The target is protein DJ-1 homolog C (DJ1C) from Arabidopsis thaliana: KKVLVPIGYGTEEIEAVVLVDVLRRAGADVTVASVEQKLEVEGSSGTRLLADVLISKCADQVYDLVALPGGMPGAVRLRDCEILEKIMKRQAEDKRLYGAISMAPAITLLPWGLLTRKRTTGHPAFFGKLPTFWAVKTNIQISGELTTSRGPGTSFQFALSLAEQLF

The starting binder is an antibody Fv: VH: EVQLVQSGAEVKKPGASVKVSCKASGYTFTSYYIHWVRQAPGQGLEWIGGISPSAGETWYRRKFQGRVTMTADTSTSTVYMELSSLRSEDTAVYYCAREPVYTSGWDYWGQGTLVTVSS VL: DVQVTQSPSSLSASVGDRVTITCRSSKSLLQKSGKTYLSWYLHKPGKAPQLLIYEVSNRFSGVPDRFSGSGSGTDFTLTISSLQPEDFATYYCQQYFETPYTFGQGTKVEIK

Folding the sequences together gives this model.
């Protein structure tokens, strides 16, 4: 099973590292891809993360799961990556699994139109940005191929839910 | 001095496999990607795929997915490309090339390896 | 897939001539970061391809200044200001904006 976890400057380190660690321990082939111009990325709390590849290498690959960490400005850096947007839209169109935690549902997925008619949760500070009828306050929310979660404190639950859906 | 030295020419029958090596020297092997490109007779350059030696991550052009495997041996600074289920249209010169992360050009290429697939 | 198309497919020119080769991409190669991912290579029979120009206009180390690149977005040009006998070769543009990475079909430059 192939998994993509993209990261950028200001990515939430807990959310990213927990995703990668849990999914790799479950047996997934996890690719950490930088949306920046280099492999070394500074997270939102100053931790330096080293990606496996740049996102440009991922454009023609098929992933069983794409999982987005949050963070500020991390979620914005992901939103503004044209290649990642293309990958995610293809993921959703093909009904393959994707997930977003914390700020990523509201900041990254919503502008891409990927929350339409999907029950969604997200970071408490950004919950009001989600479509009112579809927004829910659960720790984990699964809506078809989309899984969302709230923040660093739910990172393990989020990653474990994705691992269960993947295997 | 940066060098990429490839293994010698191969002659194979249809259905067989070929494994081409690319030995790197003169630079930090794990700091660069290696790509494979081929040129069939009378044709242009065709990208096959690439590998990150440090991460072991590979990415293959879709038409080669399932037939190509790329590996790296960091102890010998060598990348391998194996192409299976060979067909006559796989006859080509195969090149490795390195890609530096901070520059966008593929600056050093191997000398090429002719692979001939014939009955 | 991003396609790049070169023009012309071949040309003949004399030593000292100005030679221009064009490359057109099926989509813009400009990322929001500001970088444009197009390179030019020279390829002689029996030898490895050689990088000439990266990121549209940057000459690779050791490349003579008679080689220059220009363009933006989808339209790119390689110019050889004064053709030399050693410049006969096939020239390729390459996009590396995203995988699959693709090369133009090549332009063979022959010296009369």
């Amino acid at each position: 099973k192939k998994v993509l976890v993209p990261i950028g400057y200001g990515t939430e380190e807990i959310e990213a590292v927990v995703l990668v660690d849990v999914l790799r321990r479950a047996g997934a082939d996890v690719t950490v891809a930088s949306v920046e111009q280099k492999l070394e990325v500074e997270g939102s709390s100053g931790t330096r993360l080293l990606a496996d590849v740049l996102i440009s290498k991922c454009a023609d690959q098929v992933y069983d799961l794409v999982a987005l960490p949050g963070g500020m400005p991390g979620a914005v850096r992901l939103r503004d990556c044209e290649i990642l947007e293309k990958i995610m839209k293809r993921q959703a169109e093909d009904k393959r699994l994707y997930g977003a935690i914390s700020m990523a549902p509201a900041i990254t997925l919503l502008p891409w139109g990927l929350l339409t008619r999907k029950r969604t949760t997200g970071h408490p500070a950004f919950f009001g940005k989600l479509p009112t009828f579809w927004a829910v306050k659960t720790n984990i929310q699964i809506s078809g191929e989309l899984t969302t979660s709230r923040g660093p404190g739910t990172s393990f639950q989020f990653a474990l839910s994705l691992a269960e859906q993947l295997f | 001095e940066v060098q990429l030295v490839q293994s010698g020419a191969e002659v194979k029958k249809p259905g067989a496999s070929v494994k081409v090596s690319c030995k790197a020297s003169g630079y930090t092997f794990t700091s660069y990607y290696i790509h494979w490109v081929r040129q069939a007779p009378g044709q242009g350059l065709e990208w096959i795929g690439g590998i990150s030696p440090s991460a072991g991550e590979t990415w293959y052009r879709r038409k080669f997915q399932g037939r190509v495997t790329m590996t790296a041996d960091t102890s010998t600074s060598t990348v391998y490309m194996e192409l299976s289920s060979l067909r006559s249209e796989d006859t080509a010169v195969y090149y490795c090339a390195r890609e530096p992360v901070y520059t966008s050009g593929w600056d050093y290429w191997g000398q090429g390896t002719l692979v001939t697939v014939s009955s | 897939d991003v396609q790049v198309t070169q023009s012309p497919s071949s040309l003949s020119a004399s030593v000292g001539d100005r030679v221009t080769i064009t490359c057109r991409s099926s989509k813009s190669l400009l990322q929001k970061s500001g970088k444009t991912y197009l390179s030019w290579y020279l390829h002689k029979p029996g030898k490895a391809p050689q990088l000439l120009i990266y990121e549209v206009s940057n000459r690779f180390s050791g490349v003579p200044d008679r080689f220059s690149g220009s363009g933006s977005g989808t339209d790119f040009t390689l110019t050889i200001s004064s053709l030399q006998p050693e410049d006969f070769a096939t020239y390729y543009c390459q996009q590396y904006f995203e995988t699959p990475y693709t090369f133009g079909q090549g332009t063979k430059v022959e010296i009369k």

Numbering runs sequentially along each chain. The site centres on target Asp52 to Gln61, a stretch of loop and short helix that presents hydrophobic Val53 and Leu54 near positively charged Lys57. Target Gln37 and Leu39 contribute another loop, and Glu82, Ile83 and Lys86 another helix. In the starting complex, heavy-chain Tyr33 and Trp59 and light-chain Tyr101 lie against target Lys57, while heavy-chain Glu99 pairs with its charge.

All structures and binding outcomes here are computed, not measured. Each variant is compared with its parent, the best design up to that point.

## Variant 1: light-chain p.Lys35Glu

The complex bearing light-chain p.Lys35Glu is predicted to be far looser than the parent's. Lys35, in CDR-L1, only grazes target Gln37, yet with glutamate the binder cannot be placed reliably. Charge reversal may be unwelcome at a site rich in acidic residues, but that faint contact does not explain so large a loss.

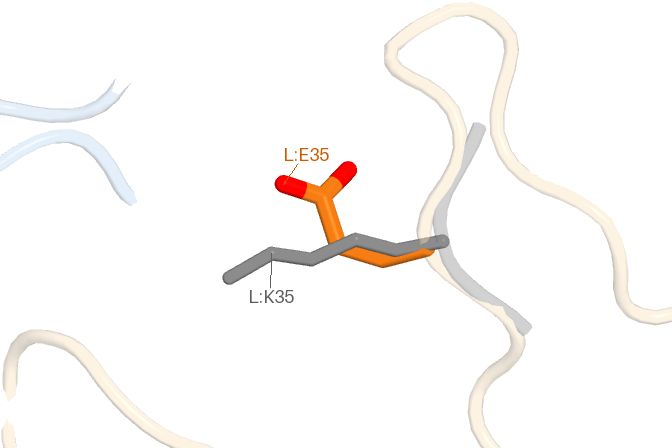
Light-chain p.Lys35Glu, with the parent overlaid on the new pose, shows the old side chain in gray and the new in orange, while target residues, blue in other close-ups, are too distant to draw. These views use one predicted model apiece and draw its polar contacts as dashes; the text goes by what most predictions agree on, which may be fewer bonds.

## Variant 2: heavy-chain p.Val101Thr + light-chain p.Gln31His

As a result of heavy-chain p.Val101Thr + light-chain p.Gln31His, predicted affinity is essentially neither gained nor lost. In CDR-H3, Val101 rests on target Leu39, whereas the more polar threonine merely brushes Leu54. In CDR-L1, histidine settles against target Gln37, replacing glutamine's faint contacts with Gln37 and Ile83. Light-chain Tyr101 also loses its hydrogen bond to target Ser56. Gains and losses may cancel, and neither edit is kept.

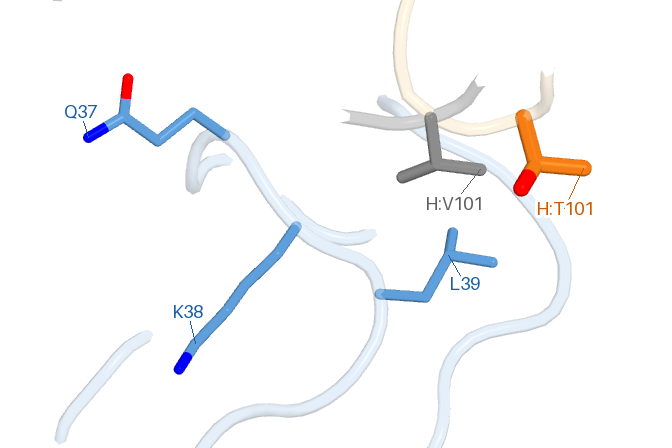
Heavy-chain p.Val101Thr is shown with target Gln37, Lys38 and Leu39.

## Variant 3: light-chain p.Gln31Lys + p.Pro100Lys

Light-chain p.Gln31Lys + p.Pro100Lys is expected to leave the binder holding the target far less tightly. In the parent, Gln31 skims target Gln37 and Ile83, and Pro100 lies against Asp60. The variant has no dependable pose. Proline restricts the backbone, so its removal might loosen CDR-L3, but the two edits' effects cannot be separated.

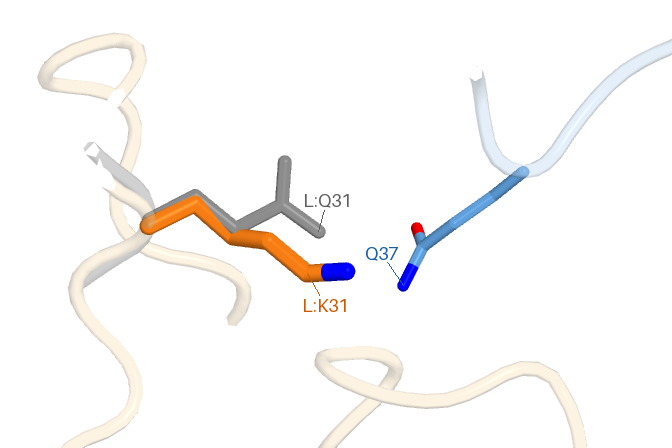
Light-chain p.Gln31Lys appears with target Gln37, the parent overlaid on the new pose.

## Variant 4: light-chain p.Lys32Gln

With light-chain p.Lys32Gln in place, the target is predicted to be engaged far worse than by the parent. Lys32 makes only glancing contact with target Asp80, and the glutamine variant's placement is uncertain. Opposite charges attract without close packing, so one inference is that positive charge here helps orient CDR-L1. Lysine stays.

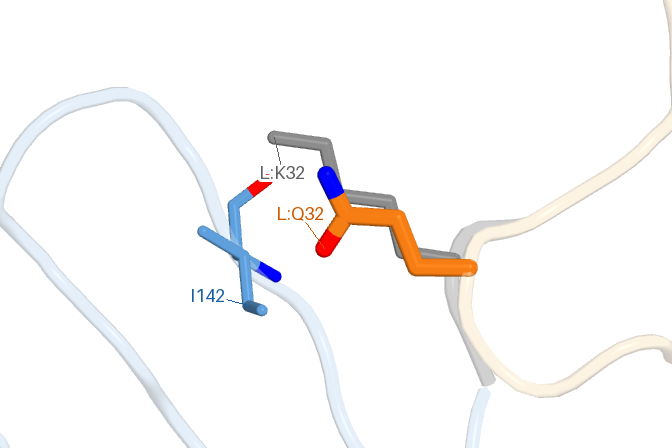
Light-chain p.Lys32Gln appears with target Ile142, the parent overlaid on the new pose.

## Variant 5: light-chain p.Gln31Arg + p.Phe97Tyr

Per the model, binding after light-chain p.Gln31Arg + p.Phe97Tyr moves upward. In CDR-L3, Phe97 leans on target Ile83, whereas tyrosine, with its added hydroxyl, hydrogen-bonds to Glu82. Arg31 is as peripheral as the glutamine it replaces, brushing target Ser56 and Ile83.

Other contacts shift too. Heavy-chain Thr58 gains a backbone hydrogen bond to target Lys2, and heavy-chain Arg62 meets target Val62, while light-chain Tyr101 loses its bond to target Ser56. The new bond to Glu82 plausibly helps, although neither edit is tested alone. Both are carried forward.

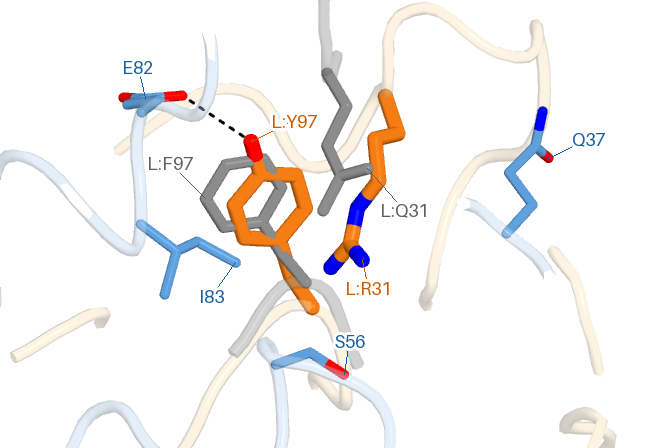
Light-chain p.Gln31Arg + p.Phe97Tyr is shown with target Gln37, Ser56, Glu82 and Ile83.

## Variant 6: light-chain p.Arg31Gln + p.Tyr101His

With light-chain p.Arg31Gln + p.Tyr101His introduced, computed affinity falls steeply. Tyr101 both lies against target Lys57 and hydrogen-bonds to it, while Arg31 hardly reaches the target. The variant yields no trustworthy complex. The shorter histidine may fail to reach Lys57, though the return to Gln31 could also contribute.

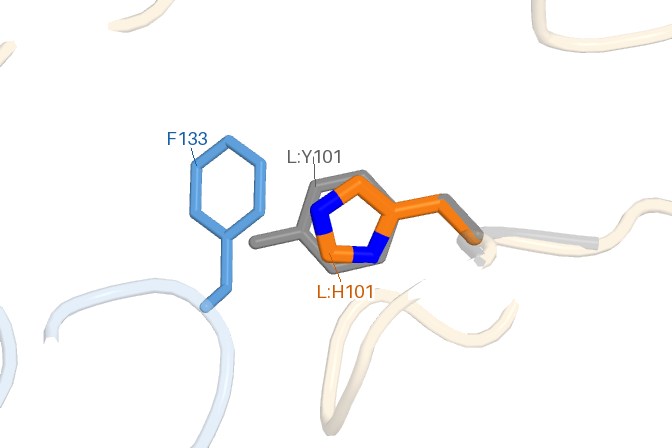
Light-chain p.Tyr101His appears with target Phe133, the parent overlaid on the new pose.

## Variant 7: heavy-chain p.Trp59Asp

The modelled complex bearing heavy-chain p.Trp59Asp is far looser than the parent's. Trp59, in CDR-H2, covers target Val53 and Lys57, and no reliable pose emerges with aspartate. A ring suits valine and the hydrocarbon stem of lysine. A small carboxylate probably cannot replace that surface, even with a positive charge nearby.

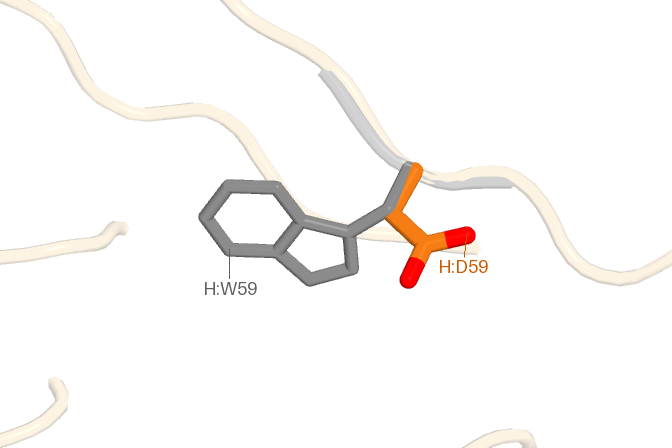
Heavy-chain p.Trp59Asp appears with the parent overlaid on the new pose and no target residue near enough to draw.

## Variant 8: heavy-chain p.Glu57Tyr

As a result of heavy-chain p.Glu57Tyr, much predicted affinity is lost. Glu57 hydrogen-bonds to target Thr31 and lies against Thr31 and Asp52, close to the like charges of Asp29 and Asp52. Removing that repulsion looks attractive, yet the tyrosine variant cannot be placed with confidence. The bulky ring may be hard to accommodate in this parent's CDR-H2.

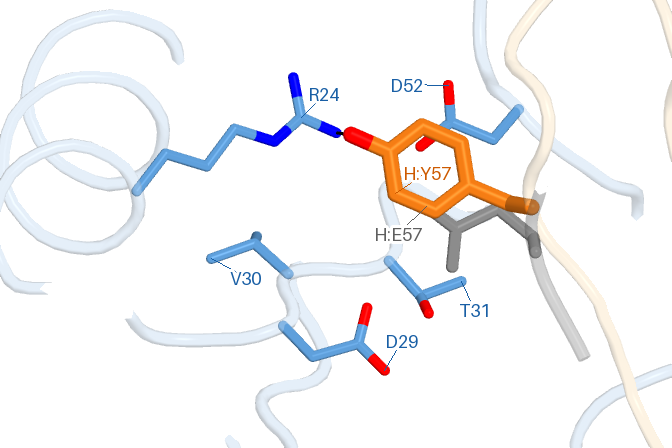
Heavy-chain p.Glu57Tyr is shown with target Arg24, Asp29, Thr31 and Asp52.

## Variant 9: heavy-chain p.Trp59Phe

Heavy-chain p.Trp59Phe is expected to leave the binder holding the target slightly more tightly. Phenylalanine preserves the packing against target Val53 and Lys57. Heavy-chain Tyr33 gains a hydrogen bond to the target Leu54 backbone, heavy-chain Glu57 meets target Val53, and light-chain Tyr97 meets target Ile83. Against that, heavy-chain Thr58 and Gln65 lose hydrogen bonds to target Lys2 and Val62, respectively. The smaller ring may let its neighbours settle closer. This variant becomes the parent.

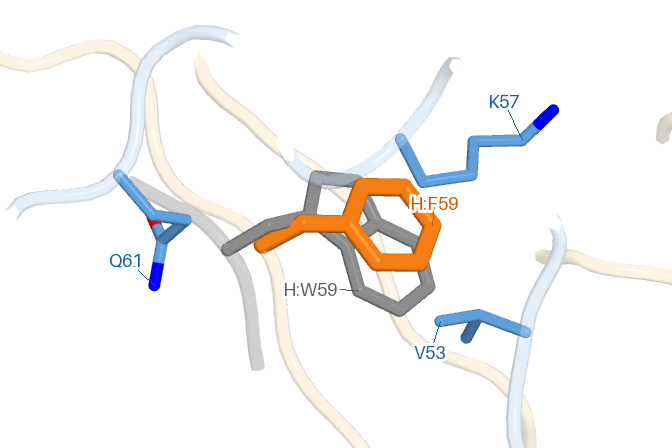
Heavy-chain p.Trp59Phe is shown with target Val53, Lys57 and Gln61.

## Variant 10: heavy-chain p.Glu57Tyr with Phe59

With heavy-chain p.Glu57Tyr in place on this background, the target is predicted to be engaged about as well as by the parent. Tyrosine gives up glutamate's contacts with target Thr31 and Val53 but hydrogen-bonds to Arg24 and Asp52. Heavy-chain Phe59 loses its contact with target Val53.

The same edit is very costly beside heavy-chain Trp59, so perhaps phenylalanine leaves more room for a second ring. An edit's effect can depend on its neighbours. Glu57 is retained.

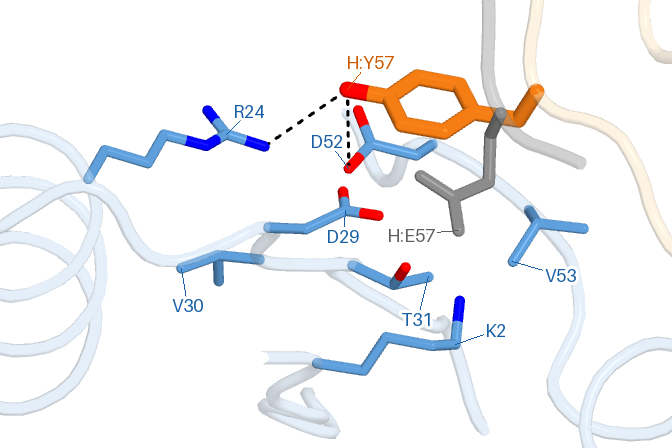
Heavy-chain p.Glu57Tyr is shown with target Arg24, Asp29, Thr31, Asp52 and Val53.

## Variant 11: heavy-chain p.Ser52Gln

Per the model, binding after heavy-chain p.Ser52Gln moves upward. Ser52, in CDR-H2, scarcely reaches target Asp52 and Val53, whereas glutamine packs against Val53. The longer side chain probably fills space that serine leaves open, outweighing the lost contact between heavy-chain Arg62 and target Val62. The edit is kept.

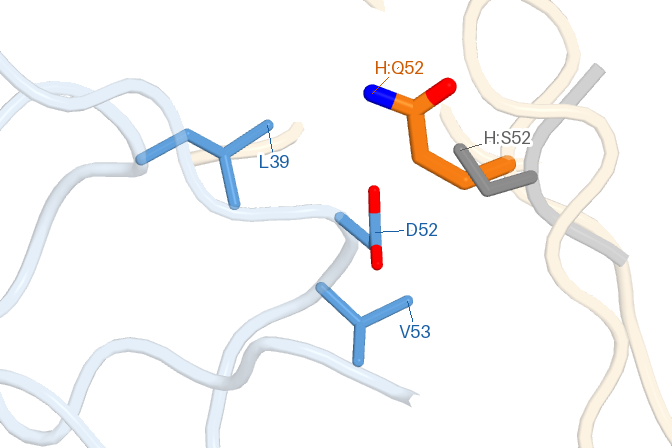
Heavy-chain p.Ser52Gln is shown with target Leu39, Asp52 and Val53.

## Variant 12: heavy-chain p.Ala55Ser + p.Thr103Asp + light-chain p.Lys27Glu

With heavy-chain p.Ala55Ser + p.Thr103Asp + light-chain p.Lys27Glu introduced, predicted affinity rises. Ser55 keeps alanine's packing against target Asp52 and adds a hydrogen bond to its backbone. In CDR-H3, Thr103 only skims target Leu54 and Lys57, whereas aspartate rests on Leu54, hydrogen-bonds to Ser56 and forms a salt bridge with Lys57.

Light-chain Lys27, paired with target Glu82 in the starting design, has no stable partner in this parent. Glutamate finds one in target Lys86. Each edit adds a plausible polar interaction, so none takes sole credit, and all three are carried forward.

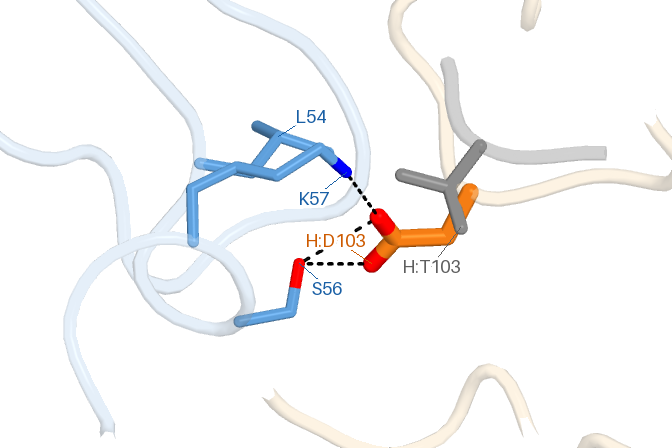
Heavy-chain p.Thr103Asp is shown with target Leu54, Ser56 and Lys57.

## Variant 13: heavy-chain p.Asp103Val

The complex bearing heavy-chain p.Asp103Val is predicted to be looser than the parent's. Aspartate's contacts with target Leu54, Ser56 and Lys57 disappear, and valine makes no lasting replacement. Light-chain Lys35 also loses a hydrogen bond to target Gln37. This single edit supports a role for the carboxylate, without showing how much of the preceding gain it supplies. Asp103 stays.

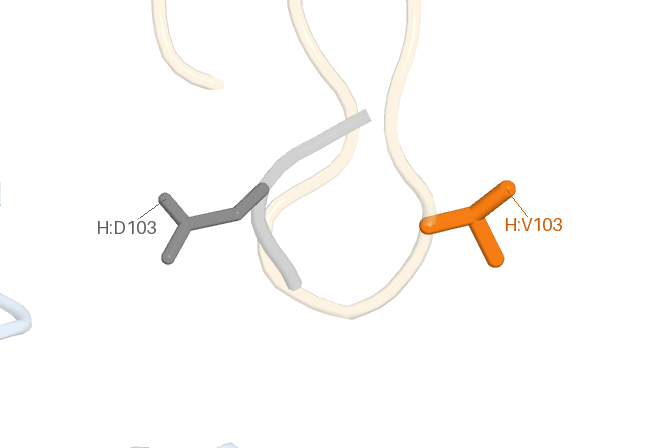
Heavy-chain p.Asp103Val appears with the parent overlaid on the new pose and no target residue within drawing range.

## Variant 14: heavy-chain p.Ser55Asn + light-chain p.Thr99Gln

As a result of heavy-chain p.Ser55Asn + light-chain p.Thr99Gln, a great deal of modelled affinity is lost. In the parent, Ser55 bonds to the target Asp52 backbone, and Thr99 bonds to the backbone of target Ser56, Lys57, Ala59 and Asp60. The variant has no convincing pose. Such bonds demand precise spacing, which either longer amide could upset.

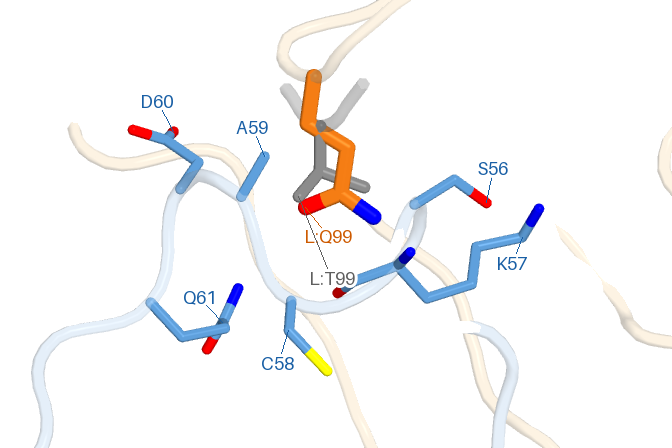
Light-chain p.Thr99Gln is shown with target Ser56 through Gln61.

## Variant 15: heavy-chain p.Tyr33Phe + light-chain p.Glu98Asp + p.Pro100Tyr

Heavy-chain p.Tyr33Phe + light-chain p.Glu98Asp + p.Pro100Tyr is expected to leave the binder holding the target far less tightly. In the parent, Tyr33 lies against target Val53 and Lys57 and bonds to the Leu54 backbone. Glu98 touches target Ala59 and Ile83 and pairs with Lys86, while Pro100 rests on target Asp60. The variant cannot be placed reliably, so the missing hydroxyl, the shorter acid and the replaced proline all remain possible causes.

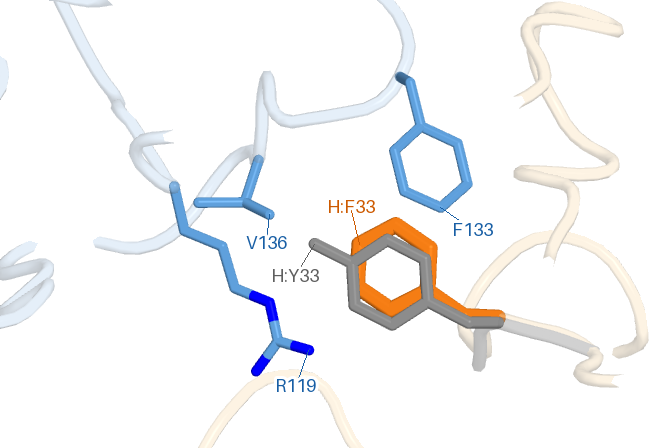
Heavy-chain p.Tyr33Phe appears with target Arg119, Phe133 and Val136, the parent overlaid on the new pose.

## What the predictions favor

The best design overall is variant 12: VH: EVQLVQSGAEVKKPGASVKVSCKASGYTFTSYYIHWVRQAPGQGLEWIGGIQPSSGETFYRRKFQGRVTMTADTSTSTVYMELSSLRSEDTAVYYCAREPVYDSGWDYWGQGTLVTVSS VL: DVQVTQSPSSLSASVGDRVTITCRSSESLLRKSGKTYLSWYLHKPGKAPQLLIYEVSNRFSGVPDRFSGSGSGTDFTLTISSLQPEDFATYYCQQYYETPYTFGQGTKVEIK

It carries heavy-chain p.Ser52Gln + p.Ala55Ser + p.Trp59Phe + p.Thr103Asp and light-chain p.Lys27Glu + p.Gln31Arg + p.Phe97Tyr. Its predicted binding is far better than the starting design's, and its interface is modelled with confidence.

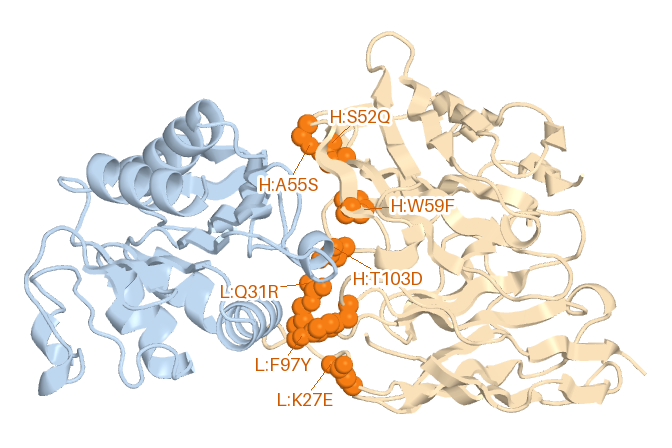
The whole final complex shows the target in pale blue, the binder in pale orange and side chains that differ from the start as orange spheres.

The predictions favor surrounding target Lys57 with acids at heavy-chain 99 and 103 and aromatic rings at heavy-chain 33 and 59 and light-chain 101. At heavy-chain 59, phenylalanine has a slight edge over tryptophan, and at heavy-chain 52, glutamine reaches target Val53 better than serine. Small hydroxyl side chains at heavy-chain 55 and light-chain 99 suit the exposed target backbone. The helix carrying target Ile83 and Lys86 is met by tyrosine at light-chain 97 and glutamates at light-chain 27 and 98, although these positions, like the two hydroxyl sites, are tested only in combination.

The predictions argue against removing the positive charge at light-chain 32 or 35, replacing the heavy-chain 59 ring with aspartate, putting valine at heavy-chain 103, or pairing heavy-chain Tyr57 with Trp59. More tentatively, they favor leaving light-chain Glu98 to Tyr101 intact, since every variant that alters this stretch is predicted to bind far worse.